# Side-chain substitutions in a minibinder for L-dopachrome isomerase

The target is L-dopachrome isomerase from Polyporaceae.

Target sequence: MPFLELRTNVTVEDPKAFCLQFSKLAAEVLGKPETYISVHLDQGKPLTFAGSFEPAFLLTIMGLGFTEEGNSQIASVVFKFLKEKLNIPGDRGYIHFIDPGPHWIGFNNTTVAQFRKQ

Starting binder: SLSLEEQIEQKIEEARQKVEEIAKLLLRNPGEEPSEELKELLRRTFRMLAKNAIKNLLNGIDDPF

The predicted pose of the binder on its target:
């Protein structure tokens, strides 16, 4: 069920390959099956950080069961990935962790809460 | 069927395998020696993944979401 939405002013050379790599990373670091993961890339759009248009990002990670300690470790890995793949420094982006609860996310014609009971 | 000790060891090995996959995605080249900074990040990642997997096992939690 996790989804990742990356907004960046960087233009990615091979955006489909990037999304596939990010999807595999997400499955591993979040400890969730890739079959429930979605990655969206919104690239090459105007985005400021600290008042400049230098490379930057905003990332939302929606998922269930987030903890403070887990989020810190997930963030460390994800910042490393974005630096390695997009050359964006870790001080030029925010990661927003959202845990909506299972009753507020729909999947497969029902809520995640109901789907879990199957 | 596996004993509790065997299930714990299986979770530890699975966490190790996940850390290997993370390393492959974070290194520019597959044969590259990771930096000390990257090694430390991977050690912390392993600790987190293993701890969470064992905690879930001991609490009877098996939820892919």
């Amino acid at each position: 069920m996790p989804f990742l939405e990356l907004r960046t002013n960087v233009t990615v050379e091979d955006p489909k390959a990037f999304c596939l790599q990010f999807s595999k990373l997400a499955a591993e670091v979040l400890g969730k099956p890739e079959t429930y993961i979605s990655v969206h890339l919104d690239q090459g759009k105007p985005l400021t950080f600290a008042g400049s248009f230098e490379p930057a990002f905003l990332l939302t990670i929606m998922g269930l069961g987030f903890t403070e300690e887990g989020n810190s470790q997930i963030a460390s890995v994800v910042f490393k990935f974005l630096k390695e793949k997009l050359n964006i420094p870790g001080d030029r982006g925010y990661i927003h962790f959202i845990d909506p609860g299972p009753h507020w996310i729909g999947f497969n014609n029902t809520t995640v809460a109901q789907f879990r009971k199957q | 069927s596996l004993s509790l000790e065997e299930q714990i060891e299986q979770k530890i090995e699975e966490a190790r395998q996940k850390v290997e996959e993370i390393a492959k995605l974070l290194l520019r080249n597959p044969g590259e020696e990771p930096s000390e900074e990257l090694k430390e990040l991977l050690r912390r990642t392993f600790r987190m993944l293993a701890k969470n997997a064992i905690k879930n096992l001991l609490n009877g939690i098996d939820d892919p979401f």

Every structure and binding effect described here is computed, not measured.

## Variant 1

The binder's leucine 25 changes to glutamate and phenylalanine 65 to isoleucine. Leu25, in the first helix, lies against target Lys24 and Leu25; terminal Phe65 touches target Met1, Tyr36, Phe107, Val112, Phe115 and Arg116. The variant ranks far lower, with no reliable placement on the target. Burying a charge at position 25 may be costly.

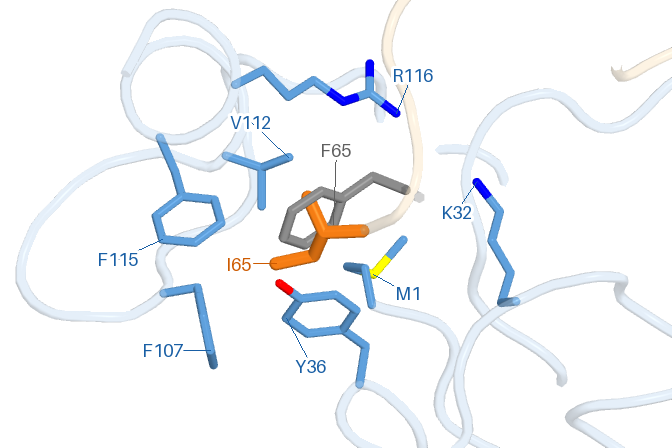
Phenylalanine 65 to isoleucine near target Met1, Tyr36 and Phe115, with the old side chain gray, the new orange and target residues blue. These views use one predicted model apiece and draw its polar contacts as dashes; the text follows the consensus of the predictions, so the two can differ.

## Variant 2

At the same two largely nonpolar contacts, leucine 25 goes to tryptophan and phenylalanine 65 to glutamine. The modelled interaction gets much weaker, and the binding arrangement is uncertain. Tryptophan's bulk or glutamine's polarity could be responsible.

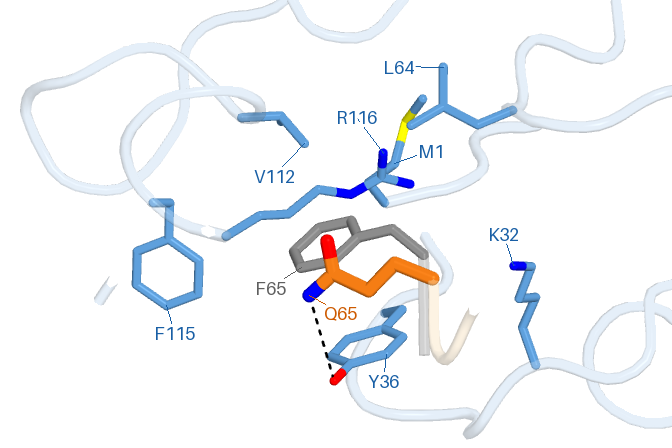
Phenylalanine 65 to glutamine, with target Met1, Tyr36 and Phe115.

## Variant 3

Leucine 25 and leucine 41 each change to phenylalanine. From the binder's second helix, Leu41 meets target Ser76, Val77 and Lys80. Binding is predicted to diminish sharply, again without a dependable structure. Both replacements are hydrophobic, suggesting a problem of size or shape.

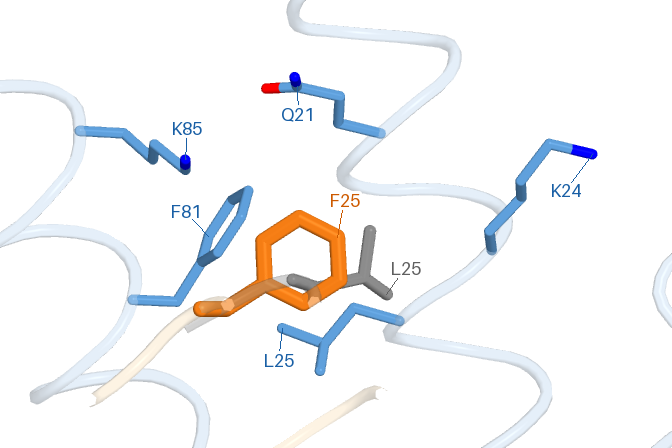
Leucine 25 to phenylalanine, with target Lys24, Leu25 and Phe81.

## Variant 4

A single substitution takes glutamate 21 to arginine in the first helix, where Glu21 rests against target Glu28. This is expected to enhance affinity, and the variant becomes the running best. Arg21 and binder Lys18 both gain salt bridges to Glu28, while binder Leu26 and Leu49 reach target Val77 and Val29, respectively. Relief of repulsion between two carboxylates is a likely reason.

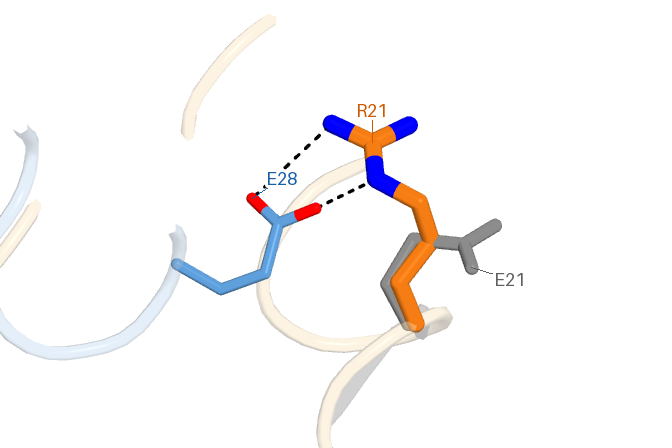
Glutamate 21 to arginine, with target Glu28.

## Variant 5

In the binder's tail, proline 64 changes to valine. Pro64 touches target Pro33 and Tyr36. The variant ranks about level with the running best, which stays. Valine keeps both contacts, so proline's ring seems dispensable. Binder Asp63 loses its salt bridge to target Arg116 at little apparent cost.

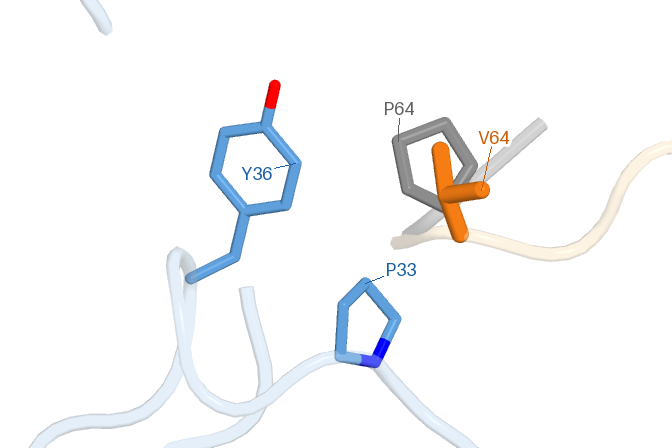
Proline 64 to valine, with target Pro33 and Tyr36.

## Variant 6

This variant takes methionine 48 to phenylalanine and phenylalanine 65 to isoleucine. In the running best, second-helix Met48 covers target Gly70, Gln73 and Ile74, while Phe65 touches target Met1 and Arg116 and has a backbone hydrogen bond to Lys32.

The pair is predicted to boost binding and is carried forward. Phe48 keeps methionine's partners. Ile65 nestles among target Met1, Tyr36, Phe107, Val112 and Phe115, its backbone hydrogen-bonding to that of Met1, and binder Asp63 takes over the bond to Lys32. Closer nonpolar packing may explain the gain, though neither substitution can be credited alone. The result also casts suspicion on Glu25 in variant 1.

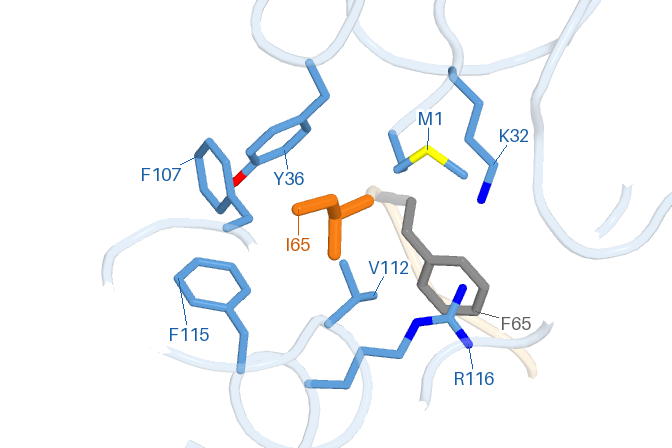
Phenylalanine 65 to isoleucine, with target Met1, Tyr36, Phe107, Val112 and Phe115.

## Variant 7

Next comes arginine 47 to glutamate, at a second-helix position with no lasting target contact. Predicted affinity is essentially unchanged, and Arg47 stays. Glutamate also makes no consistent contact, which probably explains why the charge reversal matters so little.

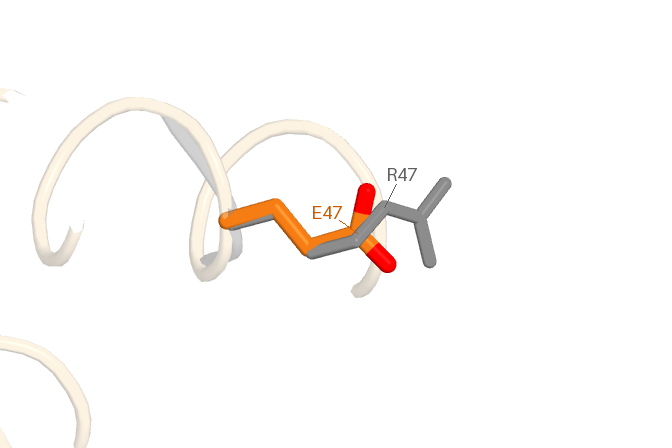
Arginine 47 to glutamate, with no target residue near enough to show.

## Variant 8

Here arginine 21 goes to asparagine and proline 64 to lysine. Arg21 pairs with target Glu28, and Pro64 now touches only target Pro33. The combination is computed to be neutral and is not adopted. Asn21 hydrogen-bonds to Glu28, while Lys64 reaches target Pro33 and Tyr36. Avoiding a negative charge at position 21 may matter more than supplying a positive one.

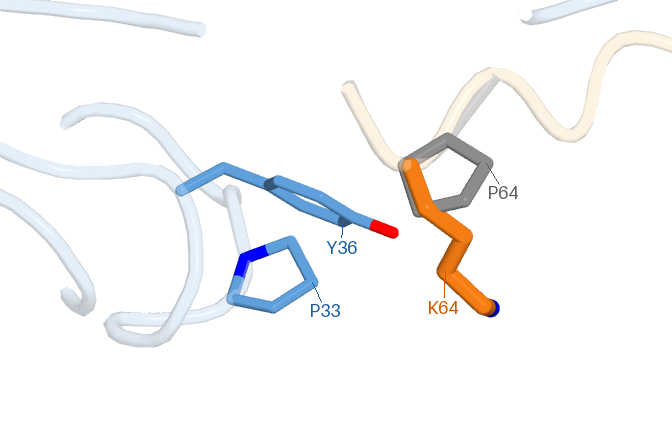
Proline 64 to lysine, with target Pro33 and Tyr36.

## Variant 9

The substitution is isoleucine 65 to tyrosine, in the nonpolar pocket beside target Met1. It is computed to be unfavorable. Tyrosine touches the same five residues, but trades the backbone bond with Met1 for bonds to target Lys32 and Arg116. The larger, hydroxyl-bearing ring may seat the terminus less well.

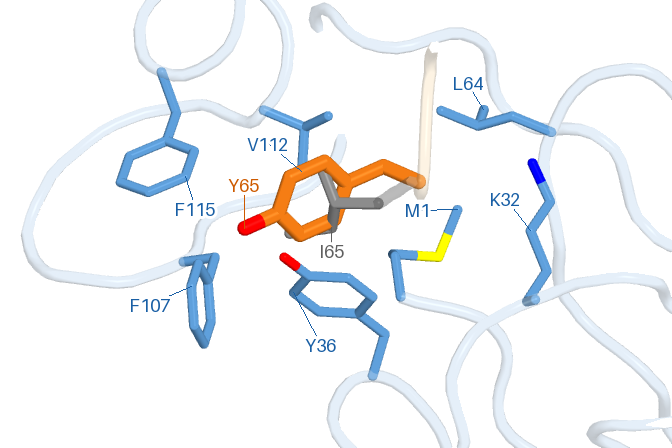
Isoleucine 65 to tyrosine, with target Met1, Lys32, Tyr36 and Phe115.

## Variant 10

Two substitutions take threonine 45 to glutamine and aspartate 63 to tyrosine. Second-helix Thr45 hydrogen-bonds to target Gln73 and touches Val77; Asp63 bonds to target Lys32 and forms a salt bridge with Arg116. The modelled interaction gets weaker. Both new residues still touch the target, but the Gln73 bond and the salt bridge disappear, and either loss could contribute.

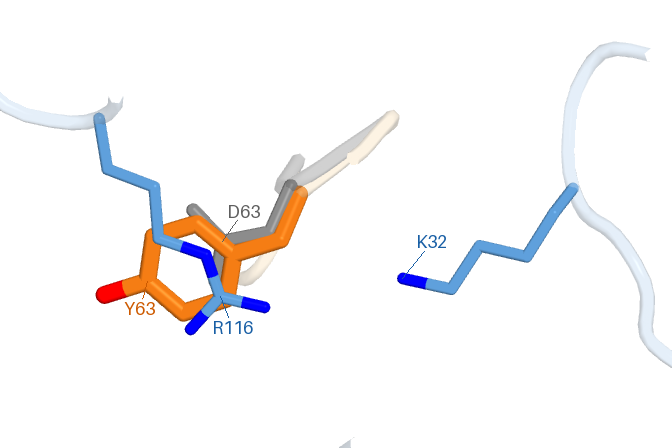
Aspartate 63 to tyrosine, with target Lys32 and Arg116.

## Variant 11

The binder's phenylalanine 48 reverts to methionine, and isoleucine 65 goes to serine. Phe48 covers target Gly70, Gln73 and Ile74, while Ile65 occupies the Met1 pocket. This variant ranks lower. Methionine preserves all three contacts, but serine touches only target Tyr36, and binder Asp63 loses its partners. An underfilled pocket is a plausible, though unisolated, cause.

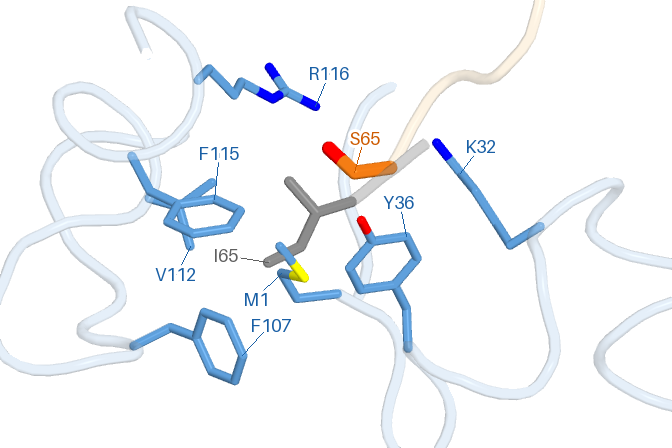
Isoleucine 65 to serine, with target Met1, Tyr36 and Phe115.

## Variant 12

On its own, aspartate 63 changes to glycine, at the tail's link to target Lys32 and Arg116. The substitution is expected to reduce affinity. Glycine only grazes Lys32, and binder Ile65 loses its backbone bond to target Met1. Fewer contacts and greater flexibility probably loosen the tail.

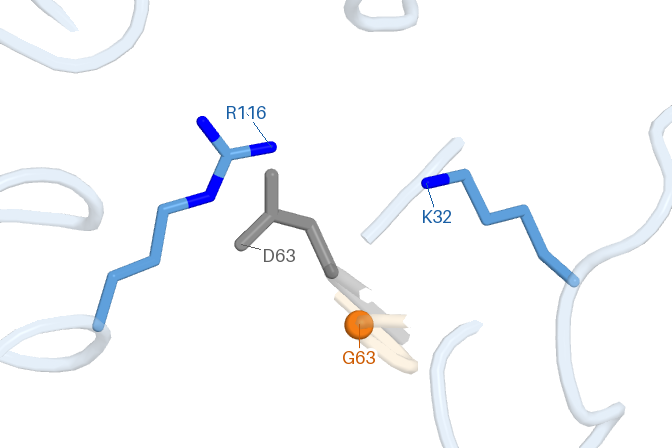
Aspartate 63 to glycine, with target Lys32 and Arg116.

## Variant 13

Now arginine 28 to lysine joins aspartate 63 to glycine. Arg28, in the loop between the binder's helices, forms a salt bridge with target Glu84. Binding is predicted to diminish. Lysine scarcely reaches Glu84, and the tail again loses contacts. Glycine alone ranks lower, so lysine's share is unclear.

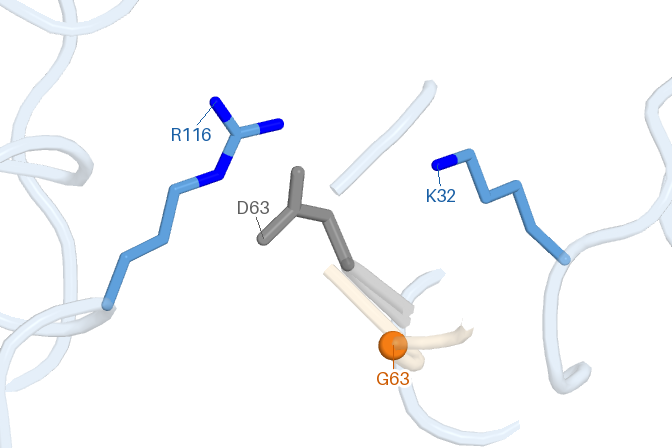
Aspartate 63 to glycine, with target Lys32 and Arg116.

## Variant 14

This variant changes leucine 41 to glutamine, where Leu41 lies across target Ser76, Val77 and Lys80. The result is computed to be strongly unfavorable. Glutamine merely brushes Lys80, and binder Ile22 loses contact with target Leu25 and Val29, although new backbone hydrogen bonds appear elsewhere. Leucine's nonpolar packing seems to position both helices.

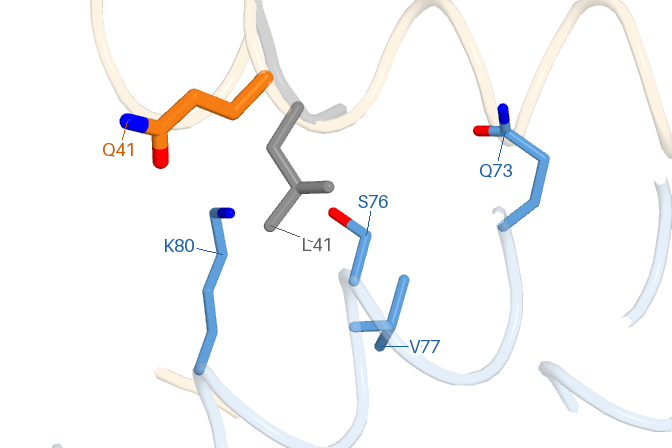
Leucine 41 to glutamine, with target Ser76, Val77 and Lys80.

## Variant 15

In the second helix, leucine 49 goes to isoleucine. Leu49 touches target Val29. The modelled interaction hardly changes, and leucine is retained. Isoleucine only skims target Glu28, and binder Arg28 loses its salt bridge, suggesting that neither original contact is essential.

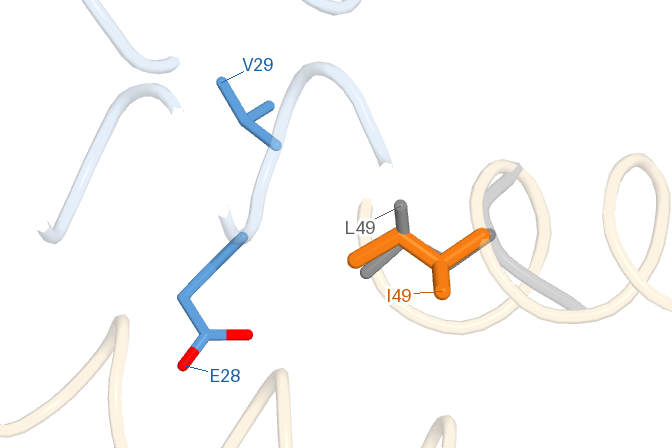
Leucine 49 to isoleucine, with target Glu28 and Val29.

## Variant 16

The substitutions are lysine 18 to tyrosine and arginine 28 to glutamate. Lys18 pairs with target Glu28, and Arg28 with target Glu84. Together the changes are expected to reduce affinity greatly. Tyr18 still touches target Glu28, but both salt bridges vanish, along with some second-helix packing. Repulsion between the binder's new glutamate and target Glu84 may add to the loss.

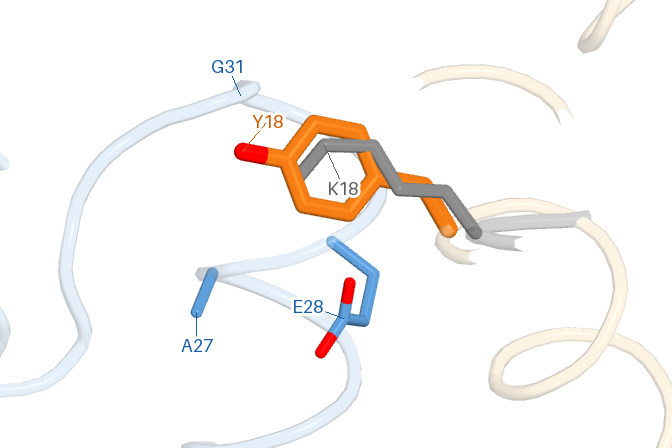
Lysine 18 to tyrosine, with target Ala27, Glu28 and Gly31.

## Variant 17

Here phenylalanine 48 changes to threonine and proline 64 to tyrosine. Phe48 spans target Gly70, Gln73 and Ile74, and Pro64 meets target Pro33. The variant ranks lower. Tyrosine keeps the Pro33 contact, whereas threonine reaches only Gln73. Since position 64 tolerates other replacements, the smaller residue at 48 is the likelier cause.

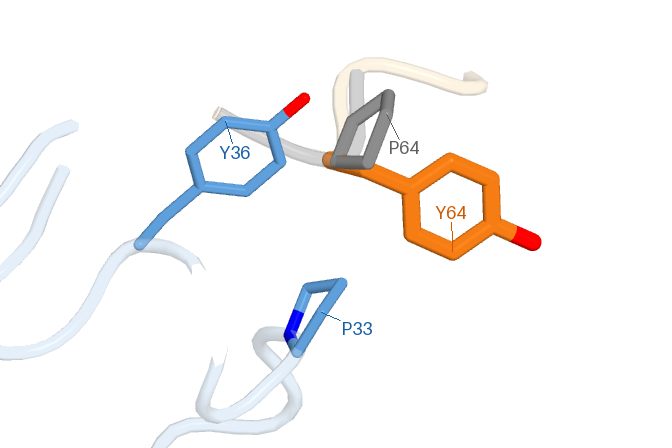
Proline 64 to tyrosine, with target Pro33 and Tyr36.

## What the target asks of a binder

The best design overall is variant 6, carrying glutamate 21 to arginine, methionine 48 to phenylalanine and phenylalanine 65 to isoleucine. It ranks far above the start, with a confidently predicted interface.

Final binder: SLSLEEQIEQKIEEARQKVERIAKLLLRNPGEEPSEELKELLRRTFRFLAKNAIKNLLNGIDDPI

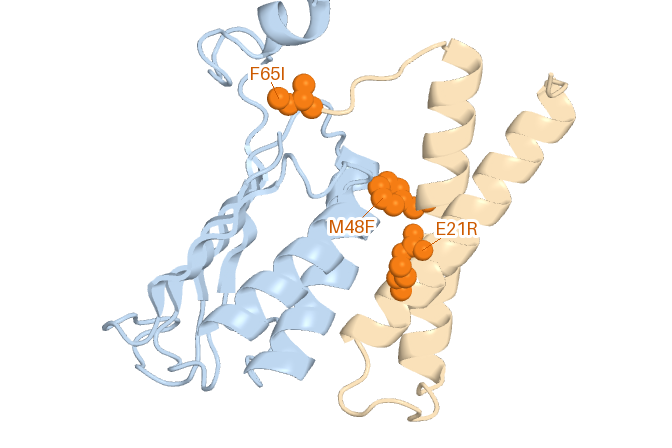
The final complex, with the target pale blue, the binder pale orange and the substituted side chains as orange spheres.

The predictions favor a nonpolar face on the binder's helices: Leu41 against target Val77, Leu25 against target Lys24 and Leu25, and a large hydrophobic residue at 48 over target Gly70 and Ile74. Binder Ile22 and Leu26, never varied, extend this face. Around it, binder Lys18 and Arg21 complement target Glu28, Arg28 meets target Glu84, and Thr45 bonds to target Gln73. In the tail, the predictions favor Asp63 beside target Lys32 and Arg116, with Ile65 in the pocket by target Met1. Binder positions 47, 49 and 64 appear more tolerant.

The clearest choices to avoid are glutamine at 41, glutamate at 21, glycine at 63 and tyrosine at 65. Paired substitutions also caution against charged or aromatic residues at 25, glutamate at 28, and small polar residues at 48 or 65.